Fitting an antibody to a nucleotidyltransferase surface

The site on this nucleotidyltransferase family protein from Ignavibacteriota poses a chemical problem: oily side chains lie among acids and bases on its helices and loops. A binder must cover the former without stranding the latter away from water or a partner.

Target: MNVPELQSALTPYSAELRERFDVRELLLFRSVARNKQTISSDVDLIVKFNGRASFDRYMDLKFFLEKLLGRDVDLVTEKGIKEAIRSQILEDAIRVT

Starting antibody Fv, heavy and light variable domains: VH: EVQLVESGGGLVQPGGSLRLSCVASGFTSSYYFDNWVRQAPGKGLEWLSYIIDGIREKYYADSVKGRFTISRDNAKNSMYLQMNSLRAEDTAVYYCVRRAYPRDDDTYYDNKDSWGQGTLVTVSS VL: DIVMTQSPLSLPVTPGEPASISCRSSQSLLVFRDGYVDWYLQKPGQSPQLLIYLLNERESGVPDRFSGSGSGTDFTLKISRVEAEDVGVYYCMQVLDGYTFGQGTRLEIK

Folding the sequences together gives this model.
């Protein structure tokens, strides 16, 4: 799934993402943790919430996105990215909301 | 037969430190997070801390922020509460609690949360 | 922190009669269609047990005489017909932003 396709899929849900799940923004990134030559078919997203991360809303959002996109979603926060690679991941990430 | 077993409570002097442990067994839920709750003698409940390990999120009540640290050891299926700079008002029974994701289909057979028996911490001169 | 305020703090009841416990939050706990409030019972000498989660969902094994309701900042736990085993302290708890308990309501048999 490319960036325009992902943005198009998410745009109709902008209000729900903000109001139900407390999402400030979602960013697409590529995992580099395993040096894979093939891009995973999973969608790798960074979420920034407006408030404190909540387990229930984080899990609700993950499953909502998986149902919406028809794919497994790897959903992490900035804190969930290992510090050693966090700046590089964020620099390469592309906003999709 | 889910089980949470706390240990490490006891008597400690003000300003001292103590580490509580909690070992989990028998859980079948795929999605959960771990918590500490305390109850001072004759008082109400206070949710102290939780850890959402997969996203490295931790929460602390203001009463303990900066003094207490929650952690997990996934290999031992254990959670910990490191308590530093203890005060008399930290005297309480401390419970570990595991909470499952409330909309997980697999949780039909598990409770949404499970509590240990509690371990007493007494902070006294 | 979100403050949870319970009333009454002491609730003597006659067995077989209904009981109602109120909880008010310092900010709305209703987000979309979900209410981020749980209810607990601590029976004498026991660990707390979850009764109601997400506003109105009963935990496994909780009798249907217990129900939760509410909207916005006002929430209610109802027991349609109090039994002797229902004695204990009832707590509401918000689960929206951190977790905070109300002060507790002691339910006793008159």
């Amino acid at each position: 799934m490319n960036v325009p396709e992902l943005q198009s899929a998410l745009t109709p849900y902008s209000a729900e993402l903000r109001e139900r799940f407390d999402v400030r923004e979602l960013l697409l990134f590529r995992s580099v943790a395993r040096n894979k030559q093939t891009i995973s078919s999973d969608v790798d997203l960074i979420v920034k919430f407006n408030g404190r991360a909540s387990f229930d809303r984080y899990m609700d959002l993950k499953f909502f996105l998986e149902k919406l996109l028809g794919r497994d979603v790897d959903l992490v926060t900035e804190k969930g990215i290992k510090e050693a690679i966090r700046s590089q991941i964020l620099e390469d990430a592309i906003r999709v909301t | 037969e889910v089980q949470l077993v706390e240990s490490g409570g006891g008597l400690v002097q003000p300003g001292g430190s103590l580490r509580l442990s909690c070992v989990a067994s028998g859980f079948t839920s795929s999605y959960y997070f771990d918590n500490w709750v305390r109850q001072a003698p004759g008082k109400g409940l206070e949710w102290l801390s939780y850890i959402i390990d997969g996203i490295r999120e931790k929460y602390y009540a203001d009463s303990v922020k900066g003094r207490f640290t929650i952690s997990r050891d996934n290999a031992k299926n254990s959670m910990y509460l490191q308590m530093n700079s203890l005060r008399a008002e930290d005297t309480a029974v401390y419970y570990c609690v595991r909470r499952a994701y409330p909309r997980d289909d697999d949780t039909y057979y598990d409770n949404k949360d499970s509590w240990g028996q509690g371990t007493l911490v007494t902070v006294s001169s | 922190d979100i403050v949870m305020t319970q009333s009454p703090l002491s609730l003597p009841v006659t067995p077989g009669e209904p009981a109602s416990i109120s909880c008010r939050s310092s900010q709305s706990l209703l987000v979309f269609r979900d209410g981020y409030v749980d209810w607990y019972l601590q029976k004498p000498g026991q660990s707390p047990q979850l009764l109601i989660y997400l506003l109105n969902e009963r935990e496994s094994g909780v009798p249907d005489r217990f129900s939760g309701s509410g909207s916005g900042t006002d929430f209610t736990l109802k027991i349609s017909r109090v039994e002797a085993e229902d004695v204990g302290v009832y707590y509401c708890m918000q689960v929206l932003d951190g977790y905070t308990f109300g002060q507790g309501t002691r339910l006793e048999i008159k």

All structures and binding effects here come from computation, not measurement. Numbering is sequential along each chain. Each step edits the template, the best design so far.

Step 1. Do aspartate in place of heavy Phe33 and proline in place of heavy Tyr101 leave binding better or worse than the template's?

Prediction: Far worse. Both original rings rest on target Phe55, and Tyr101 also covers target Met59 and Phe63 and hydrogen-bonds to Asp60. No reliable complex emerges, plausibly because the hydrophobic patch loses its aromatic cover.

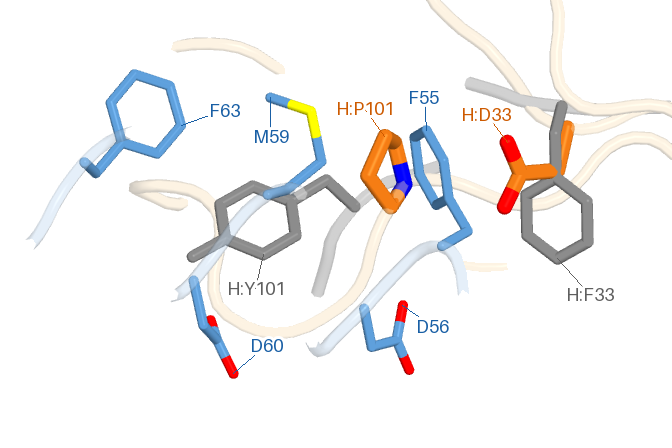
Heavy Pro101 and Asp33, overlaid on the earlier pose near target Phe55, Met59 and Phe63, with old side chains gray, new ones orange and target residues blue. Only one of the repeated predictions is pictured each time, with dashes for its possible hydrogen bonds; the text counts only contacts that most of the models share.

Step 2. What consequence do leucine in place of heavy Tyr32 and isoleucine in place of light Leu96 have for binding?

Prediction: Binding becomes weaker. Heavy position 32 loses its faint touch on target Phe55, while light Ile96 sits more firmly against target Arg57. These small shifts do not explain the decline.

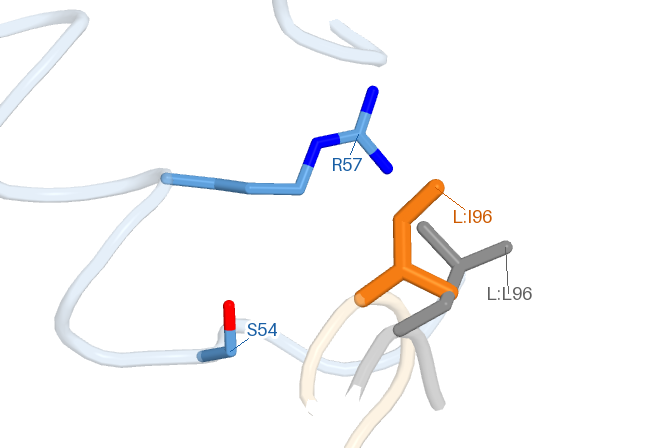
Isoleucine in place of light Leu96, with target Ser54 and Arg57.

Step 3. What binding outcome is expected from valine in place of heavy Ile52 and serine in place of heavy Arg56?

Prediction: Likely impaired relative to the template. Valine keeps target Phe55 but loses Ser54; serine keeps target Gly80 but loses Lys79 and Lys82. Lost packing apparently outweighs relief from the like charge of target Arg86.

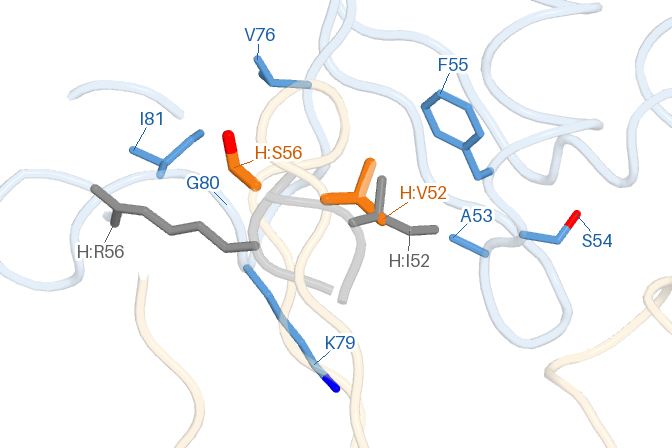
Heavy Ser56 and Val52, with target Ser54, Phe55, Lys79 and Gly80.

Step 4. How do leucine in place of heavy Tyr31, tyrosine in place of heavy Arg103 and tryptophan in place of light Phe32 alter recognition?

Prediction: Recognition worsens. Leucine retains target Met59 and Phe63, and tryptophan extends from target Arg20 to Glu16 and Glu19. Heavy Tyr103, however, gives up the salt bridge to target Asp60, a possible cause, although heavy Lys112 gains one to target Asp56.

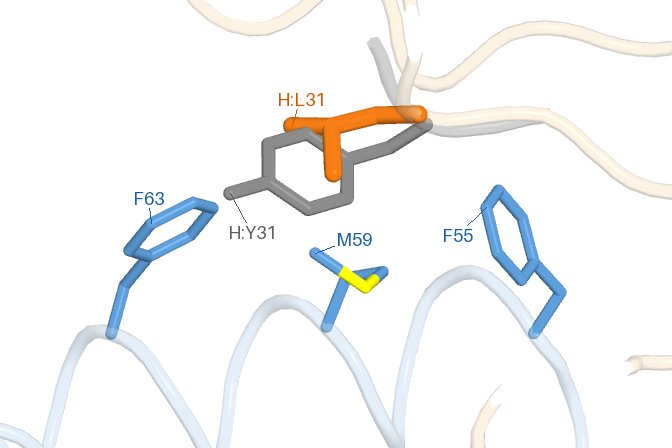
Leucine in place of heavy Tyr31, with target Phe55, Met59 and Phe63.

Step 5. Is binding better or worse with serine in place of heavy Tyr32, phenylalanine in place of light Tyr36 and asparagine in place of light Leu96?

Prediction: Far worse. Light position 36 now only grazes target Arg57, and heavy Arg56 lets go of target Lys79 and Lys82. The other edited positions hardly meet the target before or after, so the contacts leave the size of the drop unexplained.

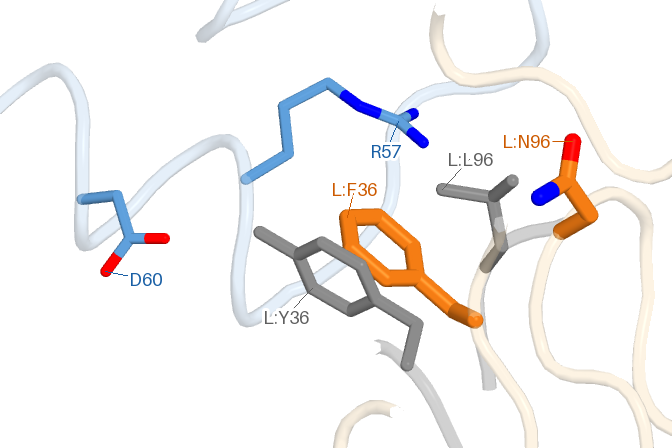
Light Phe36 and Asn96, with target Arg57 and Asp60.

Step 6. What happens to binding with leucine in place of both heavy Ala100 and light Asp34?

Prediction: Binding becomes weaker. Heavy position 100 still just brushes target Phe55. The repulsion between light Asp34 and target Asp60 disappears, but so do heavy Arg103's bridge to that acid and light Tyr36's contact with target Arg57. The aspartate may help arrange these neighbours.

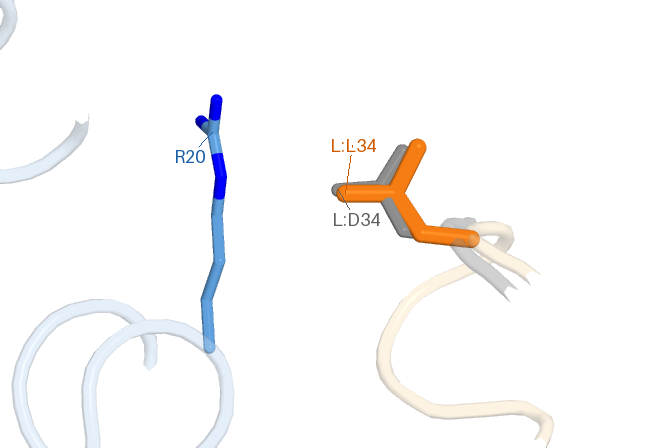
Leucine in place of light Asp34, with target Arg20.

Step 7. What outcome is expected from valine in place of heavy Tyr31 and glycine in place of heavy Phe33?

Prediction: Binding is likely impaired. Valine meets target Phe55 and Met59 but misses Phe63, and glycine scarcely reaches Phe55. Heavy Ile52 gains packing nearby, yet the smaller residues probably leave the patch underfilled.

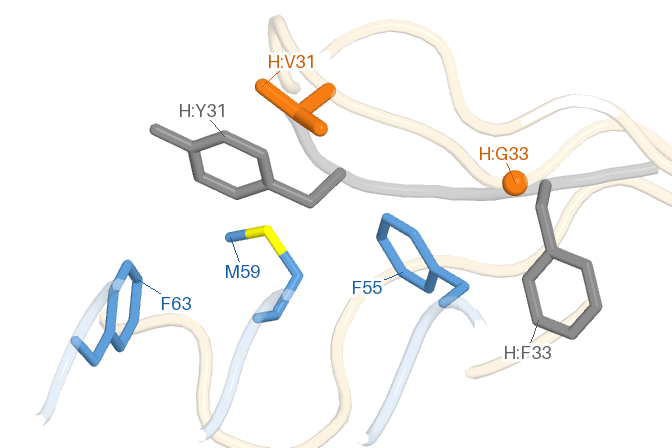
Heavy Val31 and Gly33, with target Phe55, Met59 and Phe63.

Step 8. How do methionine in place of heavy Tyr59 and aspartate in place of light Gly98 alter recognition?

Prediction: Recognition worsens. The aspartate forms a salt bridge with target Arg52, but methionine largely loses the tyrosine's packing there. That arginine already pairs with light Asp97 in the template, so another acid may offer less than the ring does.

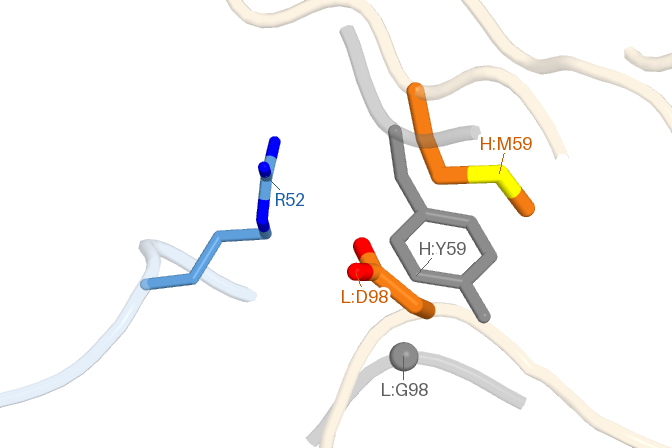
Light Asp98 and heavy Met59, with target Arg52.

Step 9. Do valine in place of heavy Ile52, tyrosine in place of heavy Arg103 and phenylalanine in place of light Asp97 leave binding better or worse?

Prediction: Far worse. The model finds no dependable arrangement. Heavy Arg103 and light Asp97 pair with target Asp60 and Arg52 respectively, and uncharged rings cannot replace those bridges, which may explain the collapse.

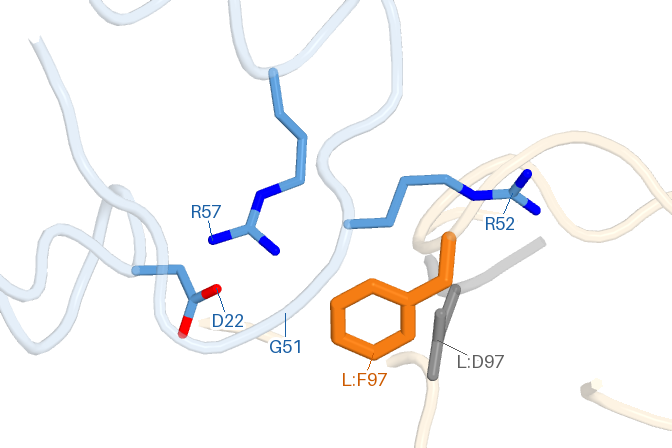
Phenylalanine in place of light Asp97, with target Arg52 and Arg57.

Step 10. What consequence follows from glutamate in place of heavy Tyr32 and valine in place of both heavy Ile52 and heavy Tyr101?

Prediction: Binding becomes much weaker. Placement on the target is uncertain. All three original residues border target Phe55, and valine offers neither Tyr101's broad face nor its hydroxyl for target Asp60, a plausible liability.

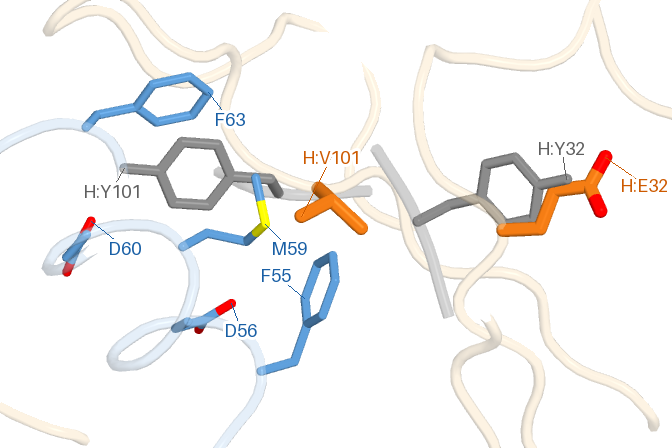
Heavy Val101 and Glu32, overlaid on the earlier pose near target Phe55, Met59, Asp60 and Phe63.

Step 11. What outcome is expected from arginine in place of heavy Tyr31 and leucine in place of both heavy Ala100 and light Gly98?

Prediction: Binding is likely improved, and this design becomes the template. Heavy Arg31 keeps target Met59 and Phe63, presumably through its long hydrocarbon stem. Light Leu98 packs against target Arg52, which glycine hardly reaches, while heavy Leu100 remains peripheral. Heavy Tyr50 and Tyr59 gain hydrogen bonds to the backbone of target Ala53, and heavy Glu57 bonds to target Thr77. No edit can be credited alone.

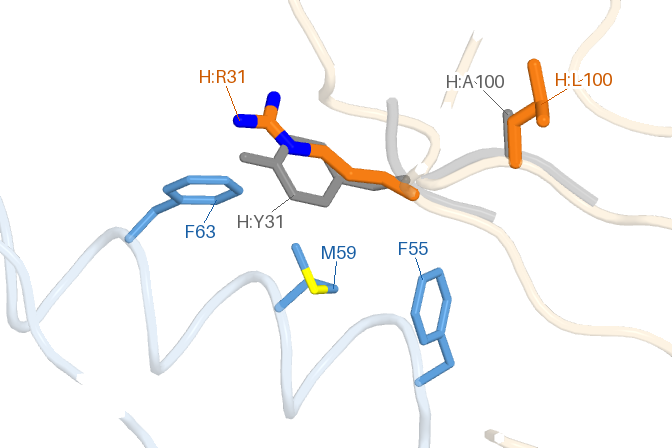
Heavy Arg31 and Leu100, with target Phe55, Met59 and Phe63.

Step 12. How do tyrosine in place of heavy Ile55 and isoleucine in place of both light Phe32 and light Leu96 alter recognition?

Prediction: Recognition worsens sharply. No convincing complex remains. In the template, heavy Ile55 nestles against target Tyr58 and Thr77, its backbone bonding to Thr77 and Gly80; a bulky ring may disrupt that fit. Light Phe32's packing on target Glu16 and Arg20 and light Leu96's backbone bond to target Arg57 are also at risk.

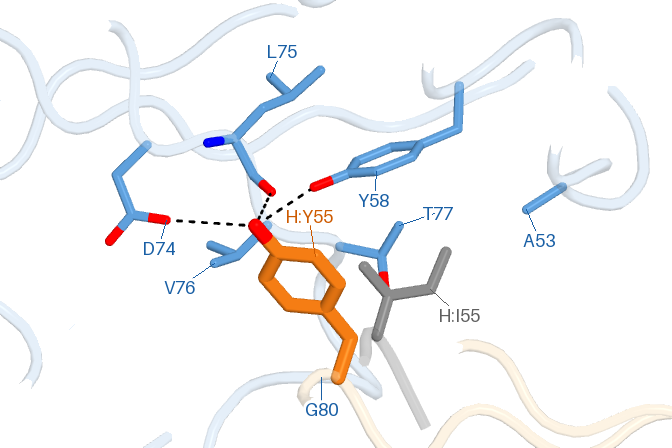
Tyrosine in place of heavy Ile55, with target Tyr58, Thr77 and Gly80.

Step 13. Is binding better or worse with glycine in place of heavy Arg56, proline in place of heavy Tyr101 and aspartate in place of light Phe32?

Prediction: Far worse. The binder has no trustworthy position. The edits remove side chains covering target Gly80 and Lys82, the Phe55 patch, and Glu16 and Arg20. Every variant lacking heavy Tyr101 loses its docking, though each carries other edits too.

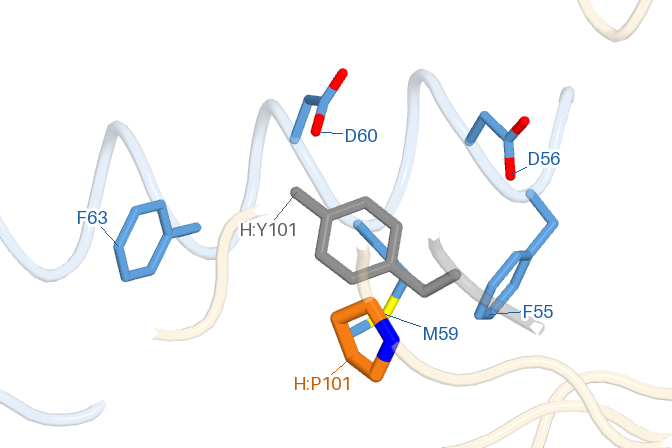
Proline in place of heavy Tyr101, with target Phe55, Met59, Asp60 and Phe63.

Step 14. What do leucine in place of heavy Tyr32, aspartate in place of heavy Tyr59 and glutamine in place of light Val31 do to binding?

Prediction: Binding becomes much weaker. The model cannot settle on a complex. Aspartate could attract target Arg52, but seems too short to reproduce heavy Tyr59's packing and its bond to target Ala53. Light Val31's nonpolar contact with target Arg20 may also be missed.

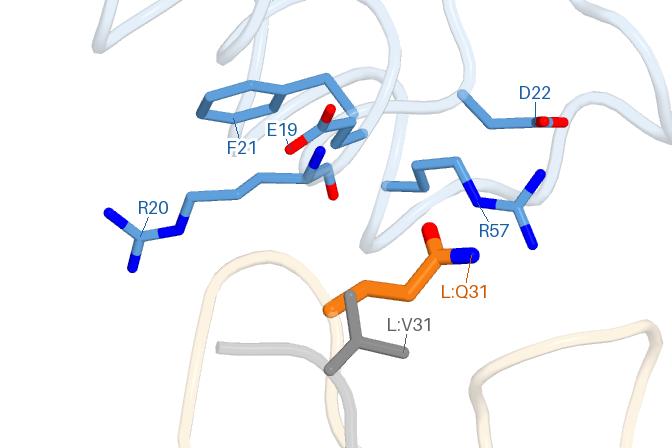
Glutamine in place of light Val31, with target Glu19, Arg20 and Arg57.

Step 15. What outcome is expected from arginine in place of heavy Tyr59, isoleucine in place of heavy Pro102 and glutamate in place of light Asp34?

Prediction: Binding is likely severely impaired. No credible docking results. Heavy Arg59 would bring positive charge toward target Arg52, replacing the proline may loosen the loop over target Asp56, and light Glu34 keeps an acid near target Asp60.

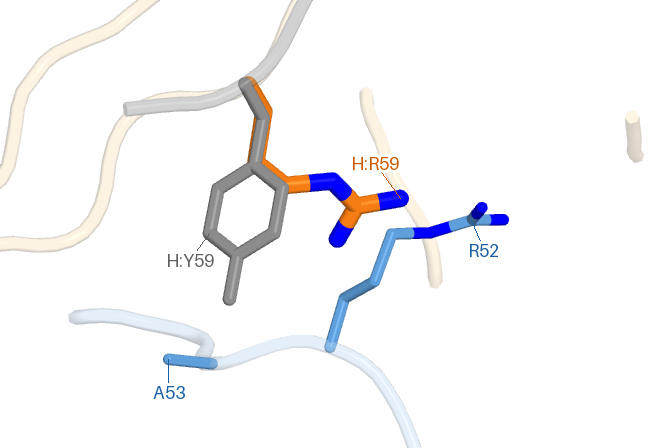
Arginine in place of heavy Tyr59, overlaid on the earlier pose near target Arg52 and Ala53.

Step 16. How do phenylalanine in place of heavy Tyr32 and tryptophan in place of light Phe32 alter recognition?

Prediction: Recognition improves, and both edits join the template. Heavy position 32 stays aromatic and still skims target Phe55. Tryptophan's larger ring adds target Glu19 to Glu16 and Arg20. That coverage may help, but the edits come together, and the same tryptophan loses with different partners in step 4.

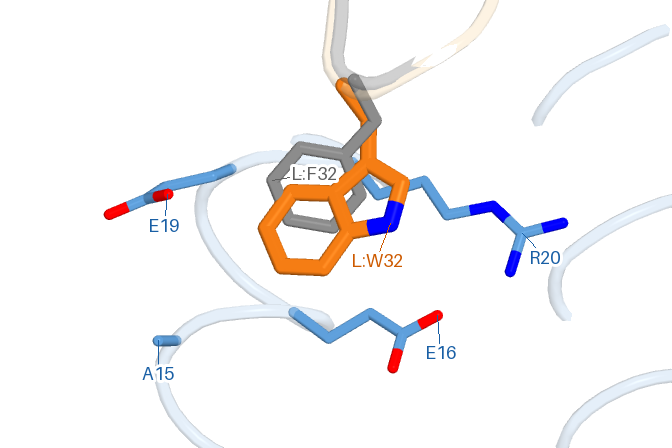
Tryptophan in place of light Phe32, with target Glu16, Glu19 and Arg20.

This design is the best overall. It carries heavy Arg31, Phe32 and Leu100 with light Trp32 and Leu98, and is predicted to bind better than the start, through a confidently modelled interface.

Final sequence: VH: EVQLVESGGGLVQPGGSLRLSCVASGFTSSRFFDNWVRQAPGKGLEWLSYIIDGIREKYYADSVKGRFTISRDNAKNSMYLQMNSLRAEDTAVYYCVRRLYPRDDDTYYDNKDSWGQGTLVTVSS VL: DIVMTQSPLSLPVTPGEPASISCRSSQSLLVWRDGYVDWYLQKPGQSPQLLIYLLNERESGVPDRFSGSGSGTDFTLKISRVEAEDVGVYYCMQVLDLYTFGQGTRLEIK

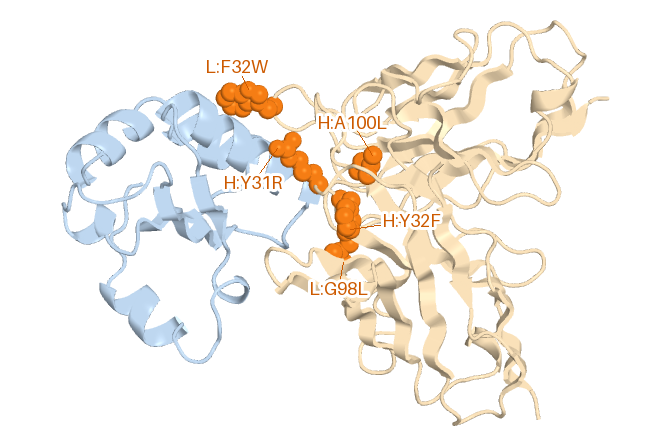
The final complex, with the target pale blue, the binder pale orange and side chains that differ from the start as orange spheres.

The predictions favor broad cover over target Phe55, Met59 and Phe63: rings at heavy 33 and 101, with a long side chain such as arginine at heavy 31. Heavy Ile52, Ile55 and Arg56 continue the packing toward target Tyr58 and Lys82. Target Asp60 is matched by heavy Tyr101's hydroxyl and heavy Arg103's charge. Target Arg52 suits one nearby acid, light Asp97, with packing from heavy Tyr59 and light Leu98. A large ring at light 32 suits target Glu16, Glu19 and Arg20.

Since edits always come in groups, these preferences are inferences. The predictions disfavor shrinking the central rings, removing the charged partners of target Asp60 and Arg52, adding bulk at heavy 55, or replacing heavy Tyr59 with a charged residue.